# Fitting an antibody to a charged helical face of Chlorovirus glutaredoxin

The helical face of Chlorovirus glutaredoxin posed a mixed chemical problem. Lysines and arginines lay beside acidic residues, with small nonpolar surfaces among them. An antibody Fv had to accommodate both kinds of charge at close range while making up for the water it displaced.

Target sequence: MSFKLFVRPGCPYSTKAKRELTKHGKKYISVSCKDVDDLKAKLKEHKLRIPKVLTFPRVYNGSRLIGGCDDLVKHLRK

Starting Fv: VH: QVQLVQSGAEVKKPGASVKVSCKAFGYTFTDYEIHWVRQAPGQGLEWVGWIIPSNGRTRYAQKFQGRVTMTRDTSISTAYMELSRLRSDDTAVYYCARENVFGIMGFDSWGQGTMVTVSS VL: DIQMTQSPSSVSASVGDRVTIACQASQYISFFLNWYQQRPGKAPQLLIYAASKLASGVPSRFSGSGSGTDFTLTINSLQPEDFATYYCQQDIGLILTFGGGTKLEIK

The predicted pose of the binder on its target:
Amino acid sequence: MSFKLFVRPGCPYSTKAKRELTKHGKKYISVSCKDVDDLKAKLKEHKLRIPKVLTFPRVYNGSRLIGGCDDLVKHLRK
Amino acid sequence: QVQLVQSGAEVKKPGASVKVSCKAFGYTFTDYEIHWVRQAPGQGLEWVGWIIPSNGRTRYAQKFQGRVTMTRDTSISTAYMELSRLRSDDTAVYYCARENVFGIMGFDSWGQGTMVTVSS
Amino acid sequence: DIQMTQSPSSVSASVGDRVTIACQASQYISFFLNWYQQRPGKAPQLLIYAASKLASGVPSRFSGSGSGTDFTLTINSLQPEDFATYYCQQDIGLILTFGGGTKLEIK
């Protein structure tokens, strides 16, 4: 069990990322973030490195940054 | 250029099965999902289900559960849809379509369609 | 399942007219809404994705709008090749559904 999604409510790419994980049978935890400052705070709470790109969603597999929705799509189809 | 080429028309009796193929050209087959959509004569489009070519996972519309099986052969870039226990109301054109999963969604490429006629 | 309702079921119009086609979802679908054009005897073609974005090669006279449950396809200055059937389709989840279609006929 290792996927964590940091999402903003109503974000379509966050919705797509969840859909992709479910389609591929992957379990995940979704962390709702109000804005970029909240994203940074939530990443620190989860002991994850703050990435260079601070957009939604941010997707981690364990401590490894996967990236955004497009990065997740590519990752799942390796 | 992206192209999906389907197998030829089929005529079947009620109770039989049909298997339609969809061969992909011009892109990496395992990077994109394949959907199946049917259209009865004079009617609208009806979604049947999807398959993920990279891992073979599927999802079907409820009305087809237990009668449809979607498979693929990645070595020849081909998806298949098999429909069993055919009824006359399964008479339709069956399309395969590629879902654009990178950045956006939507079916950006469609096969030419395969007519399946079920008659007693 | 999410029901998609299109209106009208058919419309007659002349070349040069502006036409709008409506699509309503039975549940909130954000902007996970696509539009397809199907000419007689042909496979459908993607026209609009994500409610408002034009697919590659689609003329700018086509536009899509809406979010949530109510969506509109607009065709400005109809051309002869636009006489076809139009379908909306939701893809918010793992089960996809199409609208019943709107046939656009020449007056």

All structures and outcomes here were computed, and no binding was measured. The prefixes H: and L: mark the antibody's heavy and light chains, and residues without a prefix belong to the target. Numbering is sequential along each chain and follows no antibody scheme. Each round made one substitution in the parent sequence, meaning the best design up to that point.

## The edge of CDR-H1

In round 1, H:T30S left predicted affinity about the same. The threonine had only grazed R77, and serine made no lasting contact with the target, so the lost methyl group probably contributed little. The parent sequence was kept.

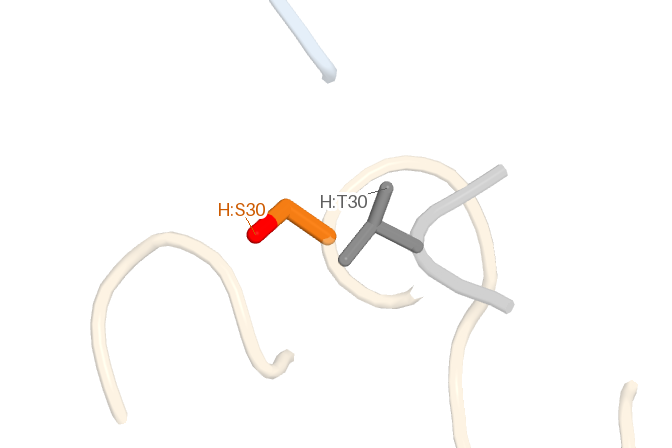
H:T30S, with the old side chain gray and the new one orange; target residues, blue in these close-ups, were too distant to be drawn here. Here and below, any dashes link polar atoms that lie close in one sampled model; only those that persist from model to model count as bonds in the text.

Round 2 tried H:T30W, again with no appreciable change in predicted affinity. Tryptophan reached far enough to form a hydrogen bond with the backbone of R77. At the rim of an interface, such a bond may simply replace one to water. H:T30 stayed.

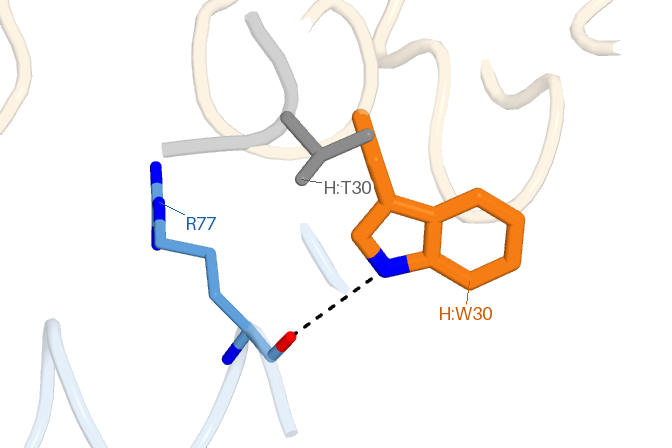
H:T30W beside target residue R77.

## CDR-H3 and the neighbouring CDR-L1

In round 3, H:I104L was predicted to improve binding. Isoleucine had merely brushed K16, whereas leucine packed against Y13 and K16, and the backbone of H:G103 gained a hydrogen bond to K16. Leucine is the same size as isoleucine but branches one carbon farther from the backbone. That shape probably fitted better against the tyrosine ring and the lysine's hydrocarbon stem. H:L104 was carried forward.

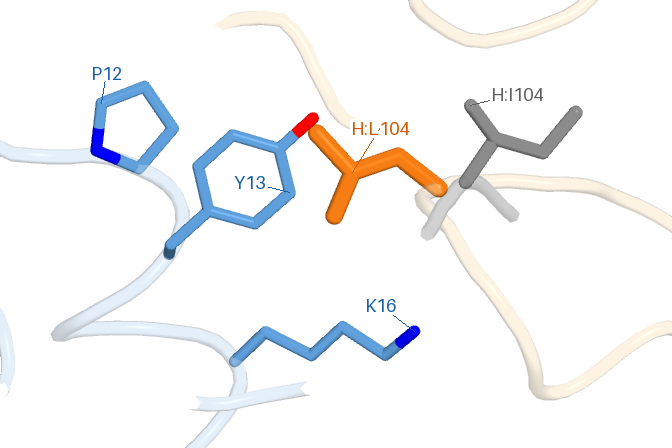
H:I104L with target residues P12, Y13 and K16.

With L:F32R in round 4, predicted affinity fell. The phenylalanine had rested against P12, T15 and K16. Arginine gave up that packing and brought a positive charge close to R19. Lost nonpolar contact and repulsion probably both contributed, and added packing between H:L104 and P12 did not make up for them. L:F32 was retained.

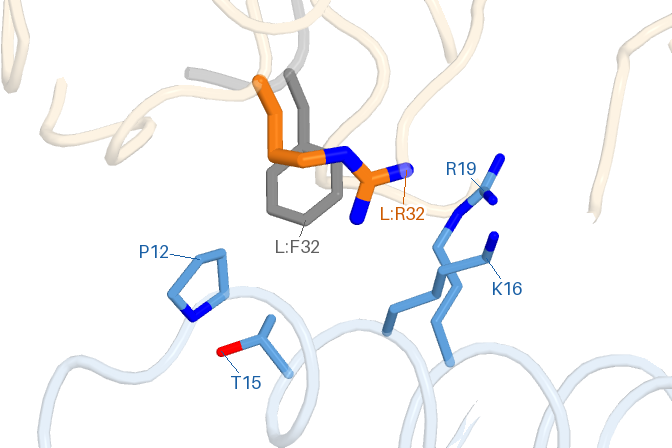
L:F32R with target residues P12, T15, K16 and R19.

Round 5 introduced H:F102Q, which was expected to reduce affinity. The ring had covered V73 and K74, but glutamine only skimmed those residues, K16 and D70. The backbone hydrogen bond from H:G103 to D70 also disappeared. This suggested that the phenylalanine both buried nonpolar surface and steadied the loop, and it remained in the parent sequence.

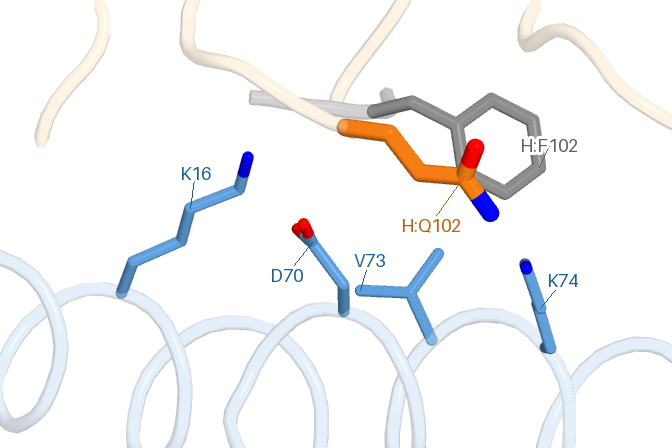
H:F102Q with target residues K16, D70, V73 and K74.

In round 6, H:L104T decreased predicted affinity. Leucine's packing against Y13 and K16 dwindled to a glancing contact with K16, and H:G103 lost its hydrogen bond to D70, although L:L94 gained contact with T22. Threonine branches next to the backbone, as isoleucine does, and is also smaller and more polar. The position therefore seemed to favor nonpolar bulk held farther out, and leucine stayed.

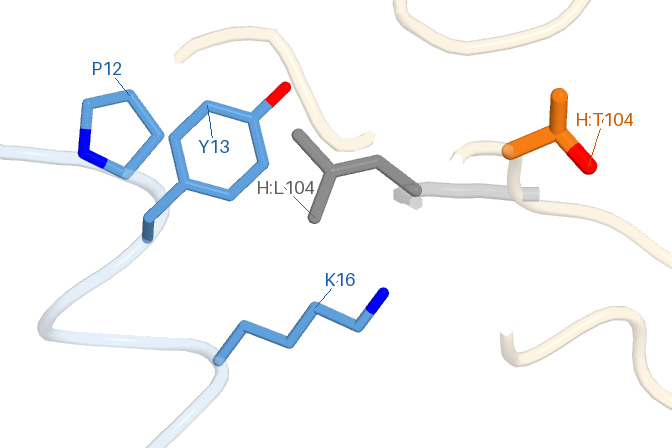
H:L104T with target residues P12, Y13 and K16.

## The heavy chain around K23, H24 and R77

With H:I52Y in round 7, predicted affinity fell sharply. This CDR-H2 isoleucine had nestled against K23 and H24. The tyrosine variant could not be placed reliably on the target, so its contacts offered no explanation. Crowding by the larger ring was plausible but remained a guess. The substitution was dropped.

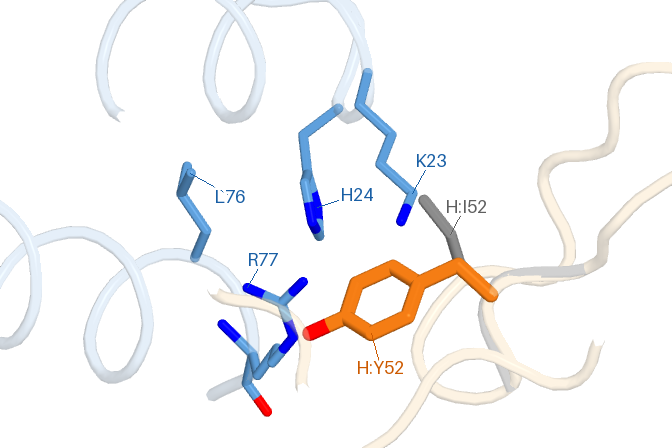
H:I52Y laid onto the parent's pose, with target residues K23, H24, L76 and R77.

With H:E33D in round 8, predicted affinity rose sharply. At this CDR-H1 position, glutamate and aspartate both formed salt bridges with K23 and R77, and both lay near the like charge of E20. Aspartate gave up glutamate's packing against K23. Elsewhere, H:S54 settled against R77 and H:F102 against D70, while H:E99 came close to E20, a potential repulsion.

Since the salt bridge partners were unchanged, the contacts did not fully explain so large a gain. One reading was that an acid shorter by one methylene held the same charges while letting the surrounding loops sit closer. H:D33 entered the parent sequence.

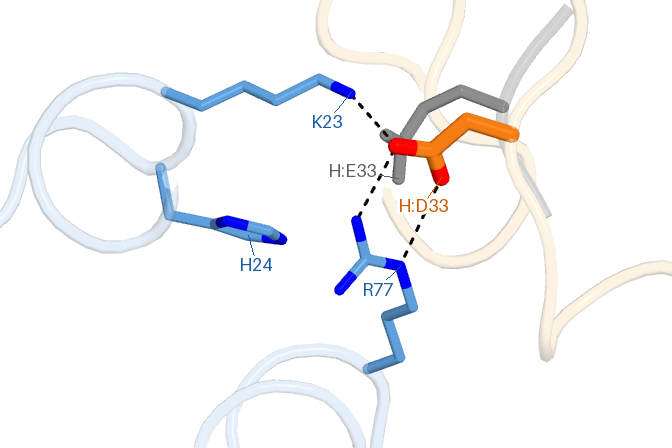
H:E33D with target residues K23, H24 and R77.

Round 9 tested H:D33N, which was predicted to impair binding severely. The salt bridges to K23 and R77 gave way to a hydrogen bond with R77. The backbone of H:D31 gained a hydrogen bond to R77, while that of L:G93 lost its bond to R19. Asparagine has nearly the shape of aspartate without its charge, so this comparison pointed to the charge as important. Aspartate was kept.

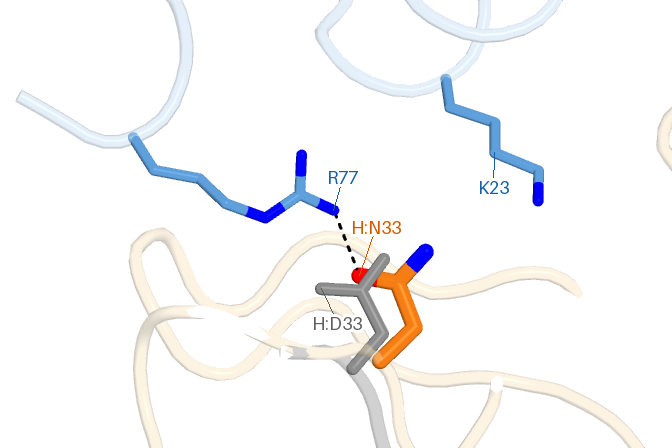
H:D33N with target residues K23 and R77.

In round 10, H:I52F caused a large decrease in predicted affinity. Phenylalanine still lay against K23 and H24 and also reached R77. However, H:S54 lost contact with R77, H:R57 lost its hydrogen bond to the K23 backbone, and H:E99 moved away from E20. Together with the tyrosine result, this suggested that an aromatic ring was too bulky here: a side chain can touch more of the target while displacing its neighbours. H:I52 remained.

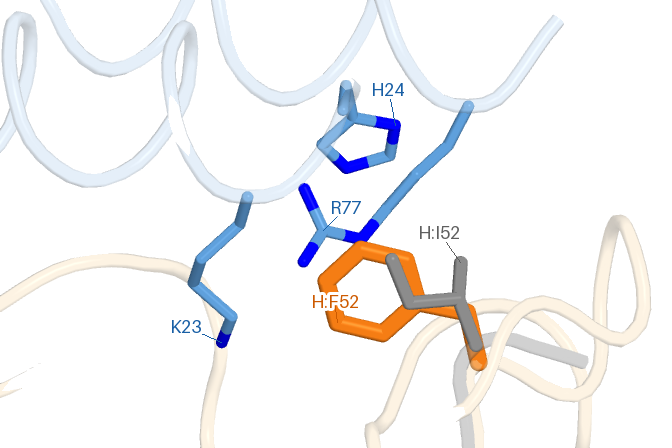
H:I52F with target residues K23, H24 and R77.

H:R57E, in round 11, was expected to reduce affinity. Arginine had donated a hydrogen bond to the K23 backbone and leaned on H24, whereas glutamate hardly reached either residue. An acid might seem suited to a lysine-rich surface, but glutamate is shorter than arginine and cannot donate to a backbone carbonyl. Those local requirements probably outweighed overall charge, and arginine was retained.

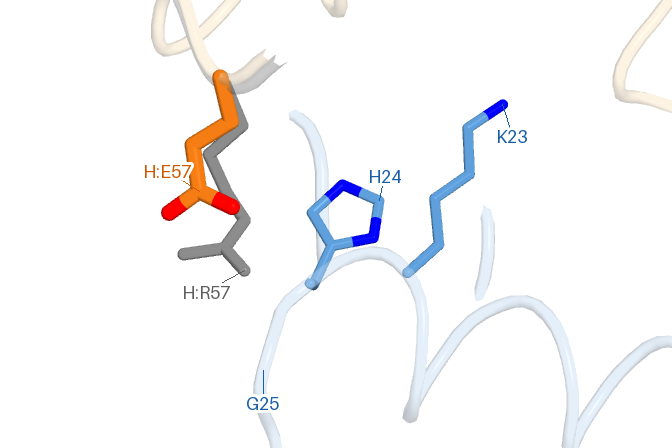
H:R57E with target residues K23, H24 and G25.

In round 12, predicted affinity fell with H:D33Q. Glutamine formed hydrogen bonds with K23 and R77 and packed against K23, but the salt bridges were gone, as was the backbone bond from L:G93 to R19. As with asparagine, a neutral amide appeared unable to replace the carboxylate. The contacts did not show why glutamine cost less than asparagine. The parent sequence was unchanged.

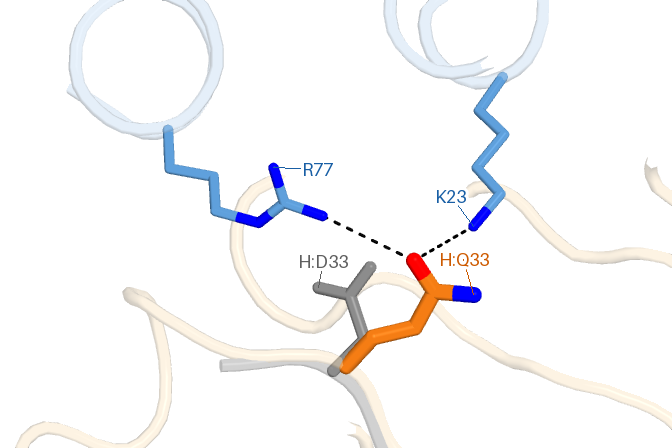
H:D33Q with target residues K23 and R77.

## CDR-L1 at P12 and CDR-H1 near E20

Round 13 introduced L:F31L, and predicted affinity increased. Although this phenylalanine had touched P12 in the starting design, it had no stable target contact in the current parent. Leucine packed against P12, perhaps because a smaller aliphatic side chain settled more easily beside the proline ring. L:L31 was carried forward.

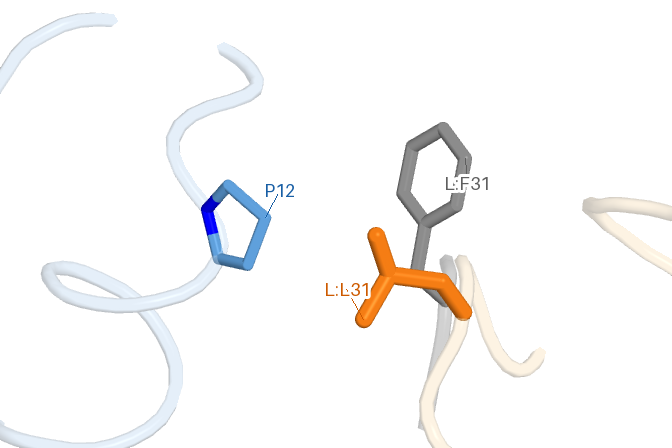
L:F31L beside target residue P12.

In round 14, H:D33Y was predicted to impair binding. Tyrosine exchanged the salt bridges to K23 and R77 for hydrogen bonds to E20 and H24 and packing against E20. H:D31 picked up R77 through packing and a salt bridge, but H:V101 lost contact with R77 and H:L104 with P12. The rearrangement apparently could not compensate for removing the acid at this position, and H:D33 stayed.

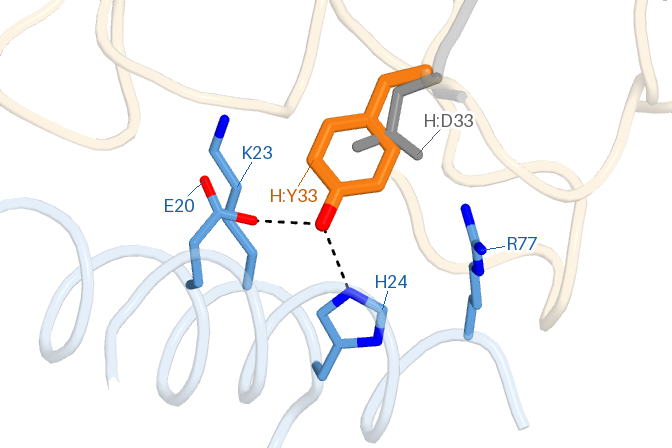
H:D33Y with target residues E20, K23, H24 and R77.

Round 15 tried L:L31V, and predicted affinity held roughly steady. Valine packed against P12 as leucine had, suggesting that either aliphatic side chain could supply this contact. The parent sequence kept leucine.

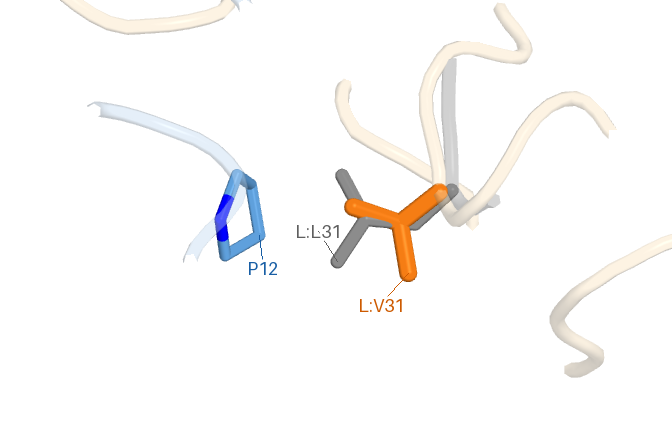
L:L31V beside target residue P12.

## The whole interface

The best design combined H:I104L, H:E33D and L:F31L. Its predicted affinity was far higher than that of the starting Fv, and its interface was modelled with confidence.

Final Fv: VH: QVQLVQSGAEVKKPGASVKVSCKAFGYTFTDYDIHWVRQAPGQGLEWVGWIIPSNGRTRYAQKFQGRVTMTRDTSISTAYMELSRLRSDDTAVYYCARENVFGLMGFDSWGQGTMVTVSS VL: DIQMTQSPSSVSASVGDRVTIACQASQYISLFLNWYQQRPGKAPQLLIYAASKLASGVPSRFSGSGSGTDFTLTINSLQPEDFATYYCQQDIGLILTFGGGTKLEIK

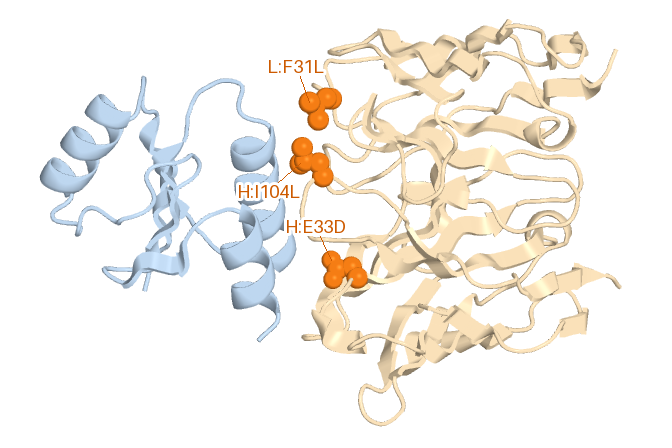
The final complex, with the target pale blue, the antibody pale orange, and the side chains changed by H:E33D, H:I104L and L:F31L as orange spheres.

Against K23 and R77, the predictions favored a short acid, H:D33, over the longer glutamate and every neutral replacement tried. Nearby, they favored the compact aliphatic H:I52 against K23 and H24, and the long hydrogen bond donor H:R57 at the K23 backbone. H:W50, H:N55, H:E99 and H:V101 also contacted the target, but their preferences were not tested.

For nonpolar packing, the predictions favored H:L104 against P12, Y13 and K16, the ring of H:F102 over V73 and K74, and the ring of L:F32 beside P12, T15 and K16. Leucine or valine suited L:31, while H:30 tolerated both small and large side chains.

The changes to avoid, by these predictions, were aromatic rings at H:52, loss of the charge at H:33, an acid at H:57, a positive charge at L:32 near R19, and polar replacements at H:102 or H:104. Overall, they favored charges matched to their immediate partners and nonpolar side chains shaped to fit without displacing their neighbours.